Designing an antibody against the tail completion protein gp17

The target is tail completion protein gp17 from Bradyrhizobium, or possibly one domain of it: MKDLRPALRAFLLSDMAIASVVDGARVYPQRMPQGEAGASVVYTRVSGEGDYTMQGPSGFVRTRFQIDAWASTADAATVLANLIKDRLDGYRGVMGEDADAITVHGVFIAAEREDFDEAAKLHRSGRDYIIHHIEL

The starting antibody Fv, numbered sequentially along each chain, is: VH: EVQLVQSGAEVKKPGESLKISCRGSGYNLADYWNGWVRQMPGKGLEWMGIINLKFSKLRYSPSFQGQVTISADKSINTAYLQWSSLKASDTAMYYCARYDLPRYFDGNARHYWGQGTLVTVSS VL: DIQMTQSPSSLSASVGDRVTITCRASQSVYKFLNWYQQKPGKTPKLLIYAASRLGSGVPSRFSGSGSGTDFTLTISSLQPEDFATYYCQQLYVSSPWSFGQGTKVEIK

Predicted starting complex, target first:
Amino acid sequence: MKDLRPALRAFLLSDMAIASVVDGARVYPQRMPQGEAGASVVYTRVSGEGDYTMQGPSGFVRTRFQIDAWASTADAATVLANLIKDRLDGYRGVMGEDADAITVHGVFIAAEREDFDEAAKLHRSGRDYIIHHIEL
Amino acid sequence: EVQLVQSGAEVKKPGESLKISCRGSGYNLADYWNGWVRQMPGKGLEWMGIINLKFSKLRYSPSFQGQVTISADKSINTAYLQWSSLKASDTAMYYCARYDLPRYFDGNARHYWGQGTLVTVSS
Amino acid sequence: DIQMTQSPSSLSASVGDRVTITCRASQSVYKFLNWYQQKPGKTPKLLIYAASRLGSGVPSRFSGSGSGTDFTLTISSLQPEDFATYYCQQLYVSSPWSFGQGTKVEIK
Repeated sequence: MKDLRPALRAFLLSDMAIASVVDGARVYPQRMPQGEAGASVVYTRVSGEGDYTMQGPSGFVRTRFQIDAWASTADAATVLANLIKDRLDGYRGVMGEDADAITVHGVFIAAEREDFDEAAKLHRSGRDYIIHHIEL
Repeated sequence: EVQLVQSGAEVKKPGESLKISCRGSGYNLADYWNGWVRQMPGKGLEWMGIINLKFSKLRYSPSFQGQVTISADKSINTAYLQWSSLKASDTAMYYCARYDLPRYFDGNARHYWGQGTLVTVSS
Repeated sequence: DIQMTQSPSSLSASVGDRVTITCRASQSVYKFLNWYQQKPGKTPKLLIYAASRLGSGVPSRFSGSGSGTDFTLTISSLQPEDFATYYCQQLYVSSPWSFGQGTKVEIK
């Protein structure tokens, strides 16, 4: 199963509105670096499910990502989360670059969340995205 | 109609201060990326720095960090470039620019340059 | 910081020639790359934005291609008004928006 994470990161960072909020860099797998206080995106692969036919795997995969926007205010976190939604929701096409490129057949929102992390003093606005892609 | 109008040419001596301006019209300067570009006589374009008030971003090229100050006043829709102490090597044409960077590649870019401000610094 | 290497520094060509200018970034700038034309004593003019999109009013003989680190500006059939200096600029927000050093296109 091809790793979608490099493609996802590149896809988010290639959007100028997102990139400007995260200073072209603050898009992290699984967790933010210690001490990060700037507006950031954290993405976590939650699950992956292959699709099958009577003759074996079809090559279609559904991958679930938790994608969270973090910021110092709730409004800023919501703005960043909505920029991510605008980029991903309903997307169909190539995601990523070169050897990391993946063909995406659709992206759908499965869940939403908002909260505040007292230790980090950061607000979160996040969504789970189901990314439909092919590996053949 | 979007326009960027720069302040007029300047003739200065080394050690003097200077602040040149770029007044935007037809748009809200606070919502866009506003940059400065130097072109020394007979030389290429050099990016100096950029400001975006909406995202609270201010960045300088390493070559210009600490050499100039970039600022903007949204109440009069004007960006500024300033020196505290000019050098003869600051003699150049200075352009301001507004960058329309399409988010979705969904149409023509609108990219606007000011007419340039010639700064001459000589003993 | 992202370094932009533009090639060639200058070239001589005849009207009707196909001209190719390349720009290479030291790290990915995705599609955040513009091409400009500048004639002596004039303000730079946007030719190509987002690596491959034609600027407003720019003739279709100009085209751009590439993404990531390698970019190309092509003039399919050089015209007399195309003798100028051409610059690439990367506009990725996390770094200085550096220009290439320029390519002067001269009449042969």

All the structures and binding outcomes described here are computed predictions, and none has been measured.

The first variant makes two heavy-chain swaps, P to Y at position 102 and D to T at position 106. Together they are predicted to impair binding. Neither original residue in this CDR-H3 loop holds a steady contact with the target, and the variant cannot be placed reliably, so contacts do not explain the loss. The starting design remains the baseline, the best design so far.

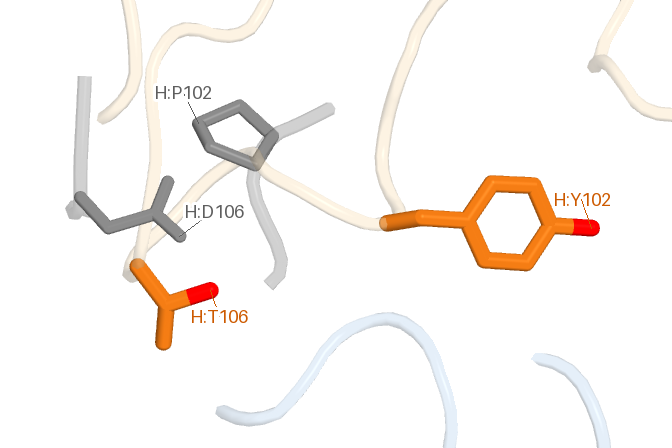
Heavy-chain P102 to Y and D106 to T are overlaid on the baseline pose, with old side chains gray, new ones orange and no target residue (blue when drawn) close enough to appear. These views use one predicted model apiece and draw its polar contacts as dashes; the discussion ignores those that don't recur across predictions.

Next comes heavy-chain P to Y at position 102 alone, which is also predicted to impair binding and leaves the pose uncertain. Proline restricts the backbone, so P102 may help shape the loop for neighbors that do reach the target. The proline stays.

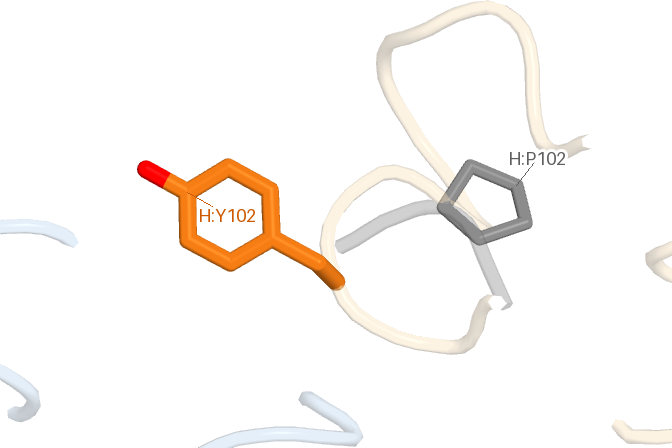
Heavy-chain P102 to Y is overlaid on the baseline pose, with no target residue near enough to draw.

In light-chain CDR-L1, Y to H at position 30 leaves predicted binding about the same. Like tyrosine, histidine rests against target A10, L13, S14 and E97, and it adds a hydrogen bond to E97. Losses elsewhere may offset that gain: heavy-chain R103 stops packing against target L83, and light-chain Y92 loses its hydrogen bond to the backbone of target G24. The swap is not kept.

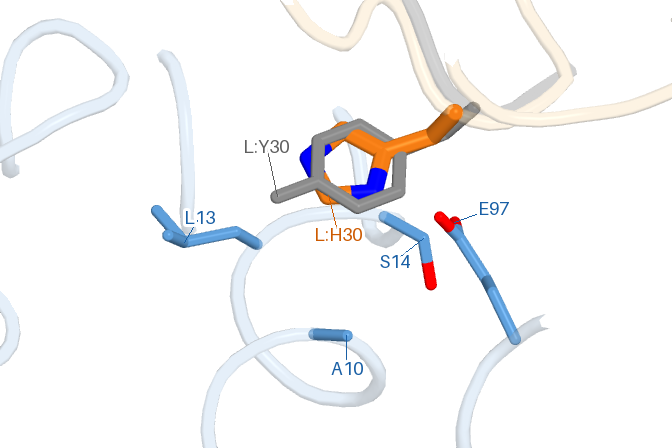
Light-chain Y30 to H is shown with target A10, L13, S14 and E97.

Swapping Y to W at heavy-chain position 104 is predicted to impair binding. The tyrosine only grazes target D15 and D86, and with tryptophan no dependable pose emerges. The larger ring may be hard to fit into this part of CDR-H3, and the baseline keeps Y104.

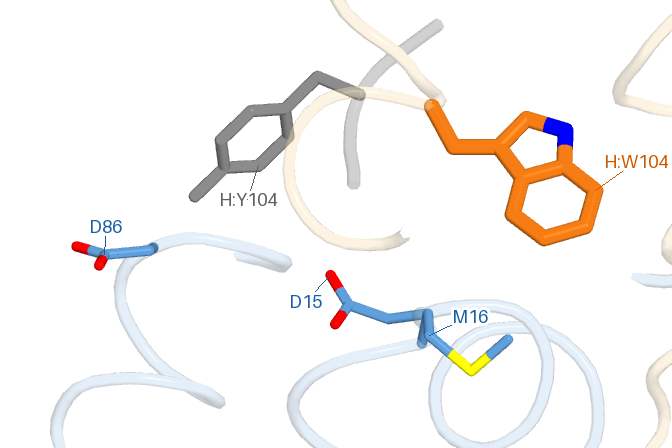
Heavy-chain Y104 to W is overlaid on the baseline pose near target D15, M16 and D86.

Two light-chain swaps follow in CDR-L3, Y to L at position 92 and V to S at position 93. The prediction is impaired binding, and both are dropped. In the baseline, Y92 hydrogen bonds to the backbone of target L13 and G24, while V93 sits against target M16, A19 and S20. The variant's pose is uncertain, but losing either the tyrosine hydroxyl or valine's nonpolar surface could account for the result.

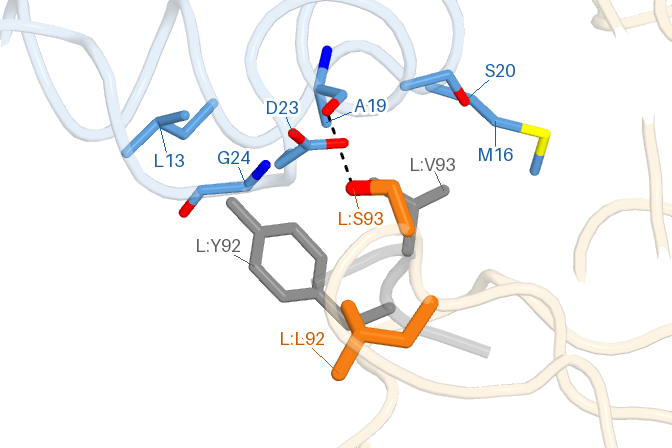
Light-chain Y92 to L and V93 to S appear with target L13, M16, A19, S20, D23 and G24.

On the heavy chain, F to S at position 55 with L to Y at position 101 is predicted to impair binding. F55, in CDR-H2, originally touches target S20, and L101 lies against target M16, a natural pairing of nonpolar side chains. The variant has no trustworthy placement, and the lost ring cannot be separated from the added bulk as a cause. The baseline stands.

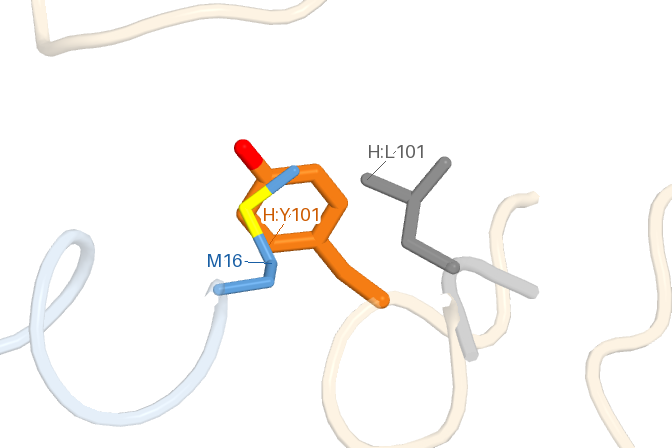
Heavy-chain L101 to Y is overlaid on the baseline pose beside target M16.

The next variant takes light-chain S to N at position 28 and Y to N at position 30. It is predicted to improve binding and becomes the baseline. Locally, contact shrinks: position 28 loses its faint touch on target E97, and N30 keeps only target S14 from the tyrosine's patch.

The antibody also shifts. Heavy-chain K54 gains a salt bridge to target D75, and heavy-chain F55 reaches target A76. In exchange, heavy-chain R59 gives up its salt bridge to target D23, and light-chain Y92 loses its hydrogen bonds to the target backbone. A plausible reading is that loosening CDR-L1 lets CDR-H2 settle onto the helix carrying D75.

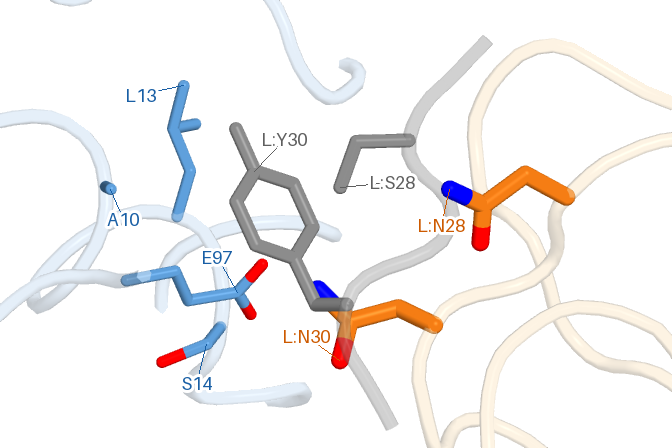
Light-chain S28 to N and Y30 to N are shown with target A10, L13, S14 and E97.

Heavy-chain F to R at position 105, paired with light-chain F to P at position 32, makes little difference to predicted binding. F105 has no steady contact, whereas arginine meets target D86 and hydrogen bonds to the backbone of target D89. Meanwhile, F32 covers target S14, D15, M16 and A19, and proline retains only M16. Gain and loss may cancel, and neither swap is carried forward.

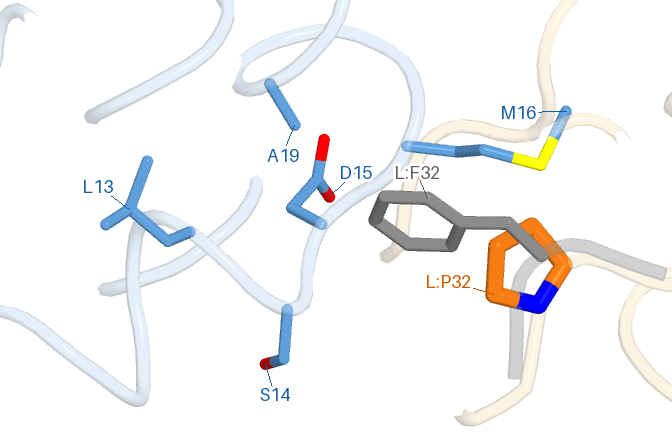
Light-chain F32 to P appears with target L13, S14, D15, M16 and A19.

Changing light-chain N to Y at position 30 is predicted to impair binding. Tyrosine spreads from target S14 back over A10, L13 and E97, the pose shifts, and heavy-chain R59 regains target D23. Heavy-chain K54 and F55, however, let go of target D75 and A76. Since light-chain N28 is still present, this isolates position 30 as a control on the pose, and shows that more local contact can come at a cost elsewhere. N30 stays.

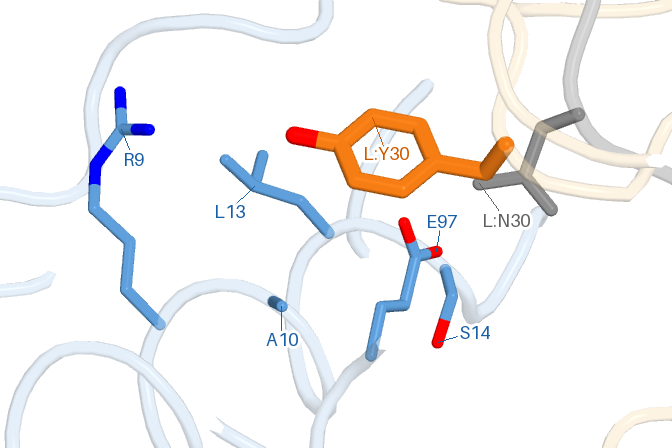
Light-chain N30 to Y is shown with target R9, A10, L13, S14 and E97.

Heavy-chain K to N at position 54 and light-chain S to G at position 94 are together predicted to impair binding severely. K54 lies against target D75 and V79 and pairs with the charge on D75, while S94 just brushes target D23. A short, neutral asparagine cannot make that salt bridge, and glycine may loosen CDR-L3. With no reliable pose for the variant, either could be responsible, and both are discarded.

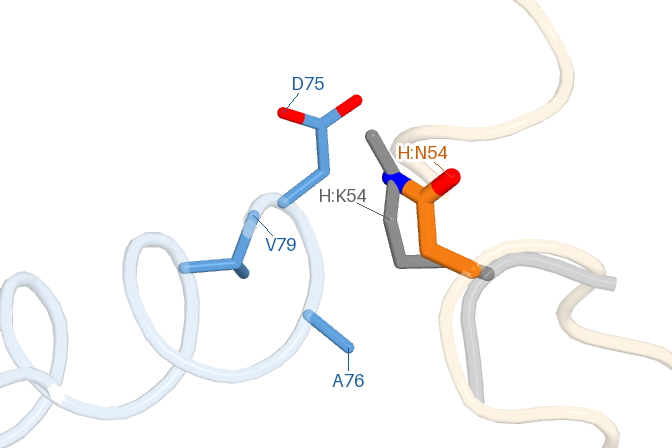
Heavy-chain K54 to N appears with target D75, A76 and V79.

Another variant combines heavy-chain G to K at position 107 with light-chain N to R at position 30. Predicted binding improves, and both swaps enter the baseline. Arginine keeps asparagine's contact with target S14 and is long enough to form a salt bridge with target E97. Position 107 has no steady contact before or after. The salt bridge is the visible change, but an indirect contribution from K107 cannot be excluded.

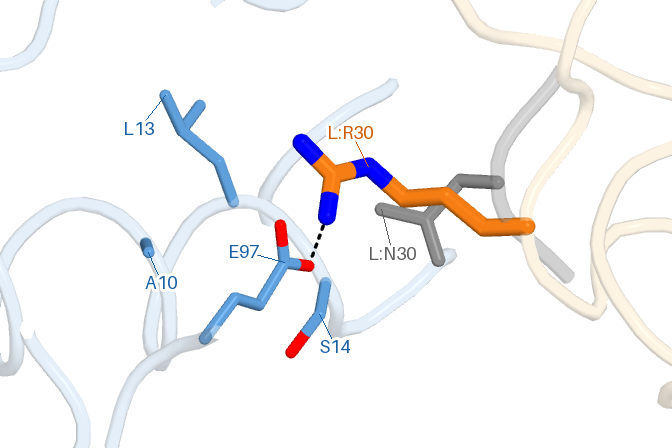
Light-chain N30 to R is shown with target A10, L13, S14 and E97.

A single heavy-chain swap, K to L at position 54, is predicted to improve binding and is adopted. Lysine contacts target D75 and A76, with a salt bridge to D75. Leucine gives up the charge but touches both residues, along with target V79. Alanine and valine make this helix face largely nonpolar, so covering it is probably worth more than a salt bridge that must compete with water.

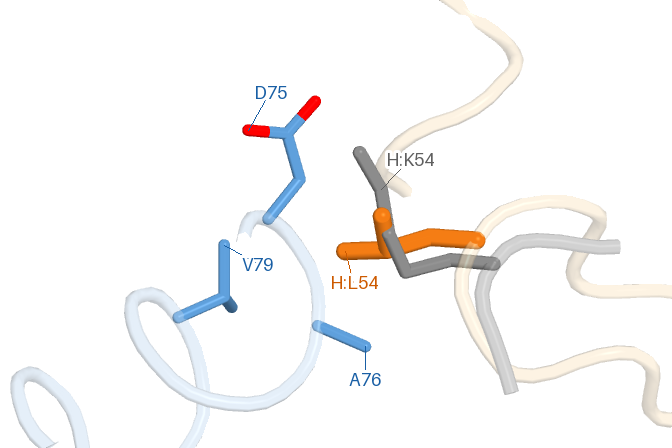
Heavy-chain K54 to L appears with target D75, A76 and V79.

With heavy-chain L to F at position 54 and Y to H at position 104, predicted binding is strongly impaired. Phenylalanine reaches the same target residues as leucine. Y104, which in this baseline leans on target R87 and Y91, becomes a histidine that merely skims target A17, and light-chain F32 loses target A19. The contacts point toward position 104, although a poor fit for the ring at 54 remains possible. Neither swap is kept.

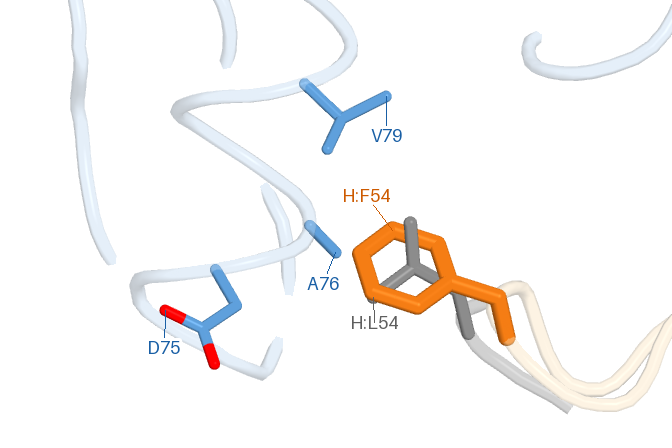
Heavy-chain L54 to F is shown with target D75, A76 and V79.

Pairing heavy-chain R to I at position 103 with light-chain V to D at position 93 is predicted to impair binding greatly, so the baseline holds. R103 lies along target L83 and forms a salt bridge with target D86, which isoleucine cannot do. V93 contacts target A19, S20 and D23, so an aspartate there could face a like charge. Both explanations are tentative, as the variant finds no convincing pose.

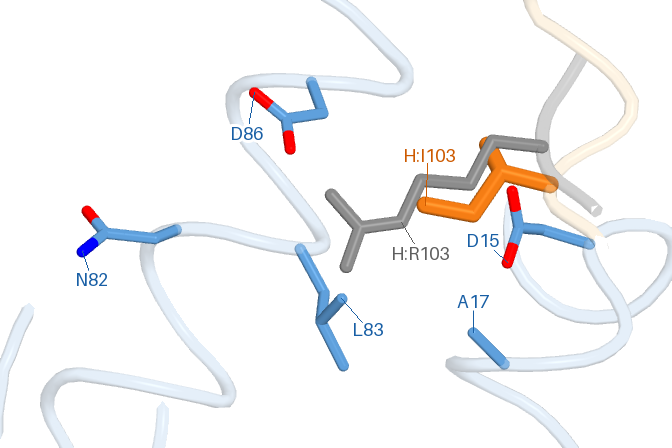
Heavy-chain R103 to I appears with target D15, A17, N82, L83 and D86.

Heavy-chain L to K at position 54 comes next, with light-chain R to Y at position 30. The pair is predicted to impair binding sharply and is set aside. R30 by now only grazes target A10, L13 and S14, and tyrosine settles onto L13 and S14. The pose shifts, position 54 loses target D75, A76 and V79, and heavy-chain F55 leaves A76. This fits the idea that tyrosine at 30 favors a pose that holds CDR-H2 away from that helix.

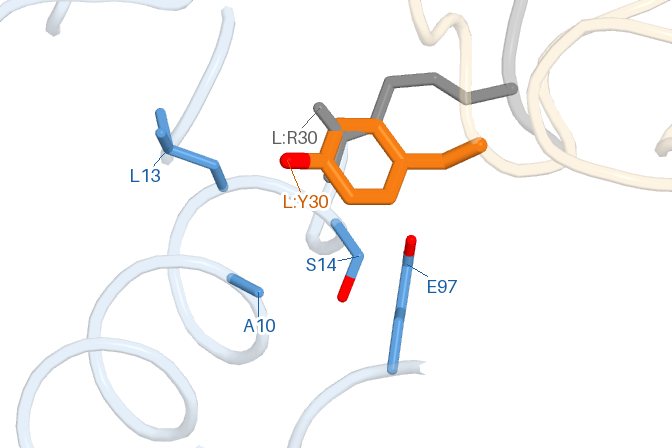
Light-chain R30 to Y is shown with target A10, L13, S14 and E97.

Swapping heavy-chain F to V at position 55 and light-chain F to S at position 32 brings a large predicted impairment. In the baseline, F55 covers the nonpolar target residues V21, A76 and V79, and F32 spans target S14, D15, M16 and A19. The variant cannot be positioned with confidence, but smaller side chains would presumably leave these surfaces poorly covered. Both rings stay, though their separate contributions are unknown.

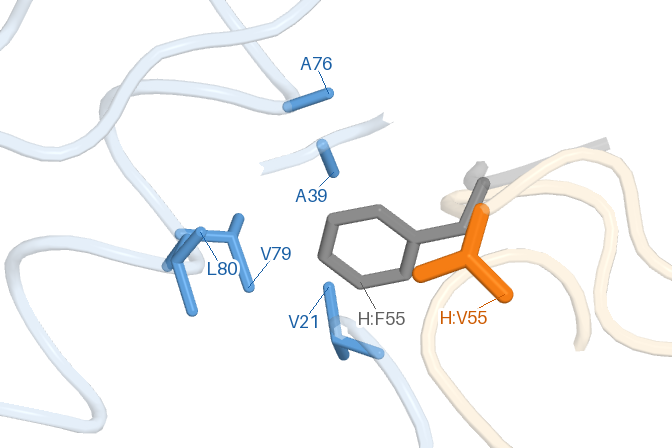
Heavy-chain F55 to V is overlaid on the baseline pose with target V21, A39, A76, V79 and L80.

Heavy-chain R to K at position 103 with light-chain V to L at position 93 is predicted to impair binding by a wide margin, and is not adopted. Lysine preserves the contacts with target L83 and D86, including the salt bridge. Leucine keeps target A19 but trades S20 and D23 for G24. Such modest changes do not readily explain so large a loss, and exact side-chain shape may matter at either site.

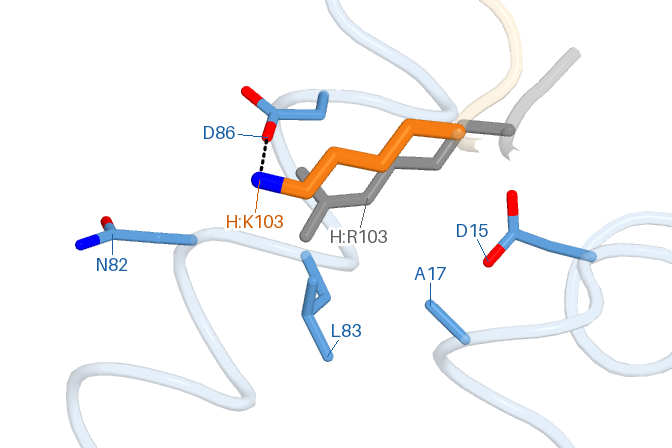
Heavy-chain R103 to K appears with target D15, A17, N82, L83 and D86.

The best design overall carries heavy-chain K to L at position 54 and G to K at position 107, plus light-chain S to N at position 28 and Y to R at position 30. It is predicted to bind far better than the starting design, with moderate confidence in the modelled interface.

Its sequence is: VH: EVQLVQSGAEVKKPGESLKISCRGSGYNLADYWNGWVRQMPGKGLEWMGIINLLFSKLRYSPSFQGQVTISADKSINTAYLQWSSLKASDTAMYYCARYDLPRYFDKNARHYWGQGTLVTVSS VL: DIQMTQSPSSLSASVGDRVTITCRASQNVRKFLNWYQQKPGKTPKLLIYAASRLGSGVPSRFSGSGSGTDFTLTISSLQPEDFATYYCQQLYVSSPWSFGQGTKVEIK

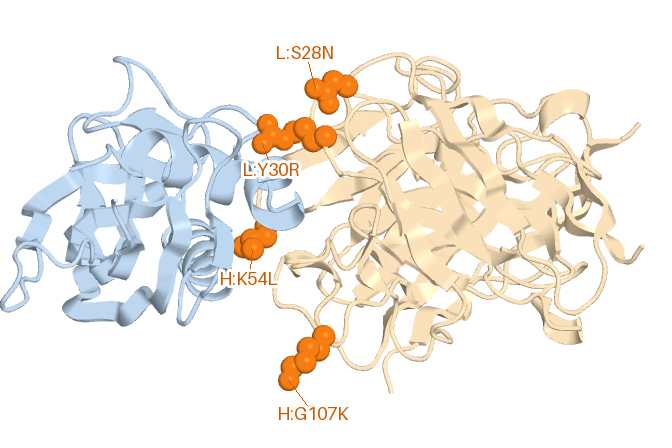
The whole final complex shows the target in pale blue, the antibody in pale orange and the side chains that differ from the start as orange spheres.

For this target, the predictions favor nonpolar coverage of two patches. Around target V21, A76 and V79, that means leucine at heavy-chain 54 and phenylalanine at heavy-chain 55. Around target M16 to S20, it means heavy-chain W33 and L101 with light-chain F32, L91 and V93. Positive charge belongs opposite the flanking acids, with heavy-chain K57 at target D23 and heavy-chain R103 at target D86, while the ring of heavy-chain Y104 rests on target R87 and Y91.

The predictions also favor keeping proline at heavy-chain 102 and using a polar, nonaromatic residue such as asparagine or arginine at light-chain 30, where tyrosine appears to cost the heavy chain its hold on the target's D75 helix. Tryptophan at heavy-chain 104 is disfavored. On the less certain evidence of paired swaps, so are shrinking heavy-chain F55 and replacing heavy-chain R103 or light-chain V93, even with close chemical relatives.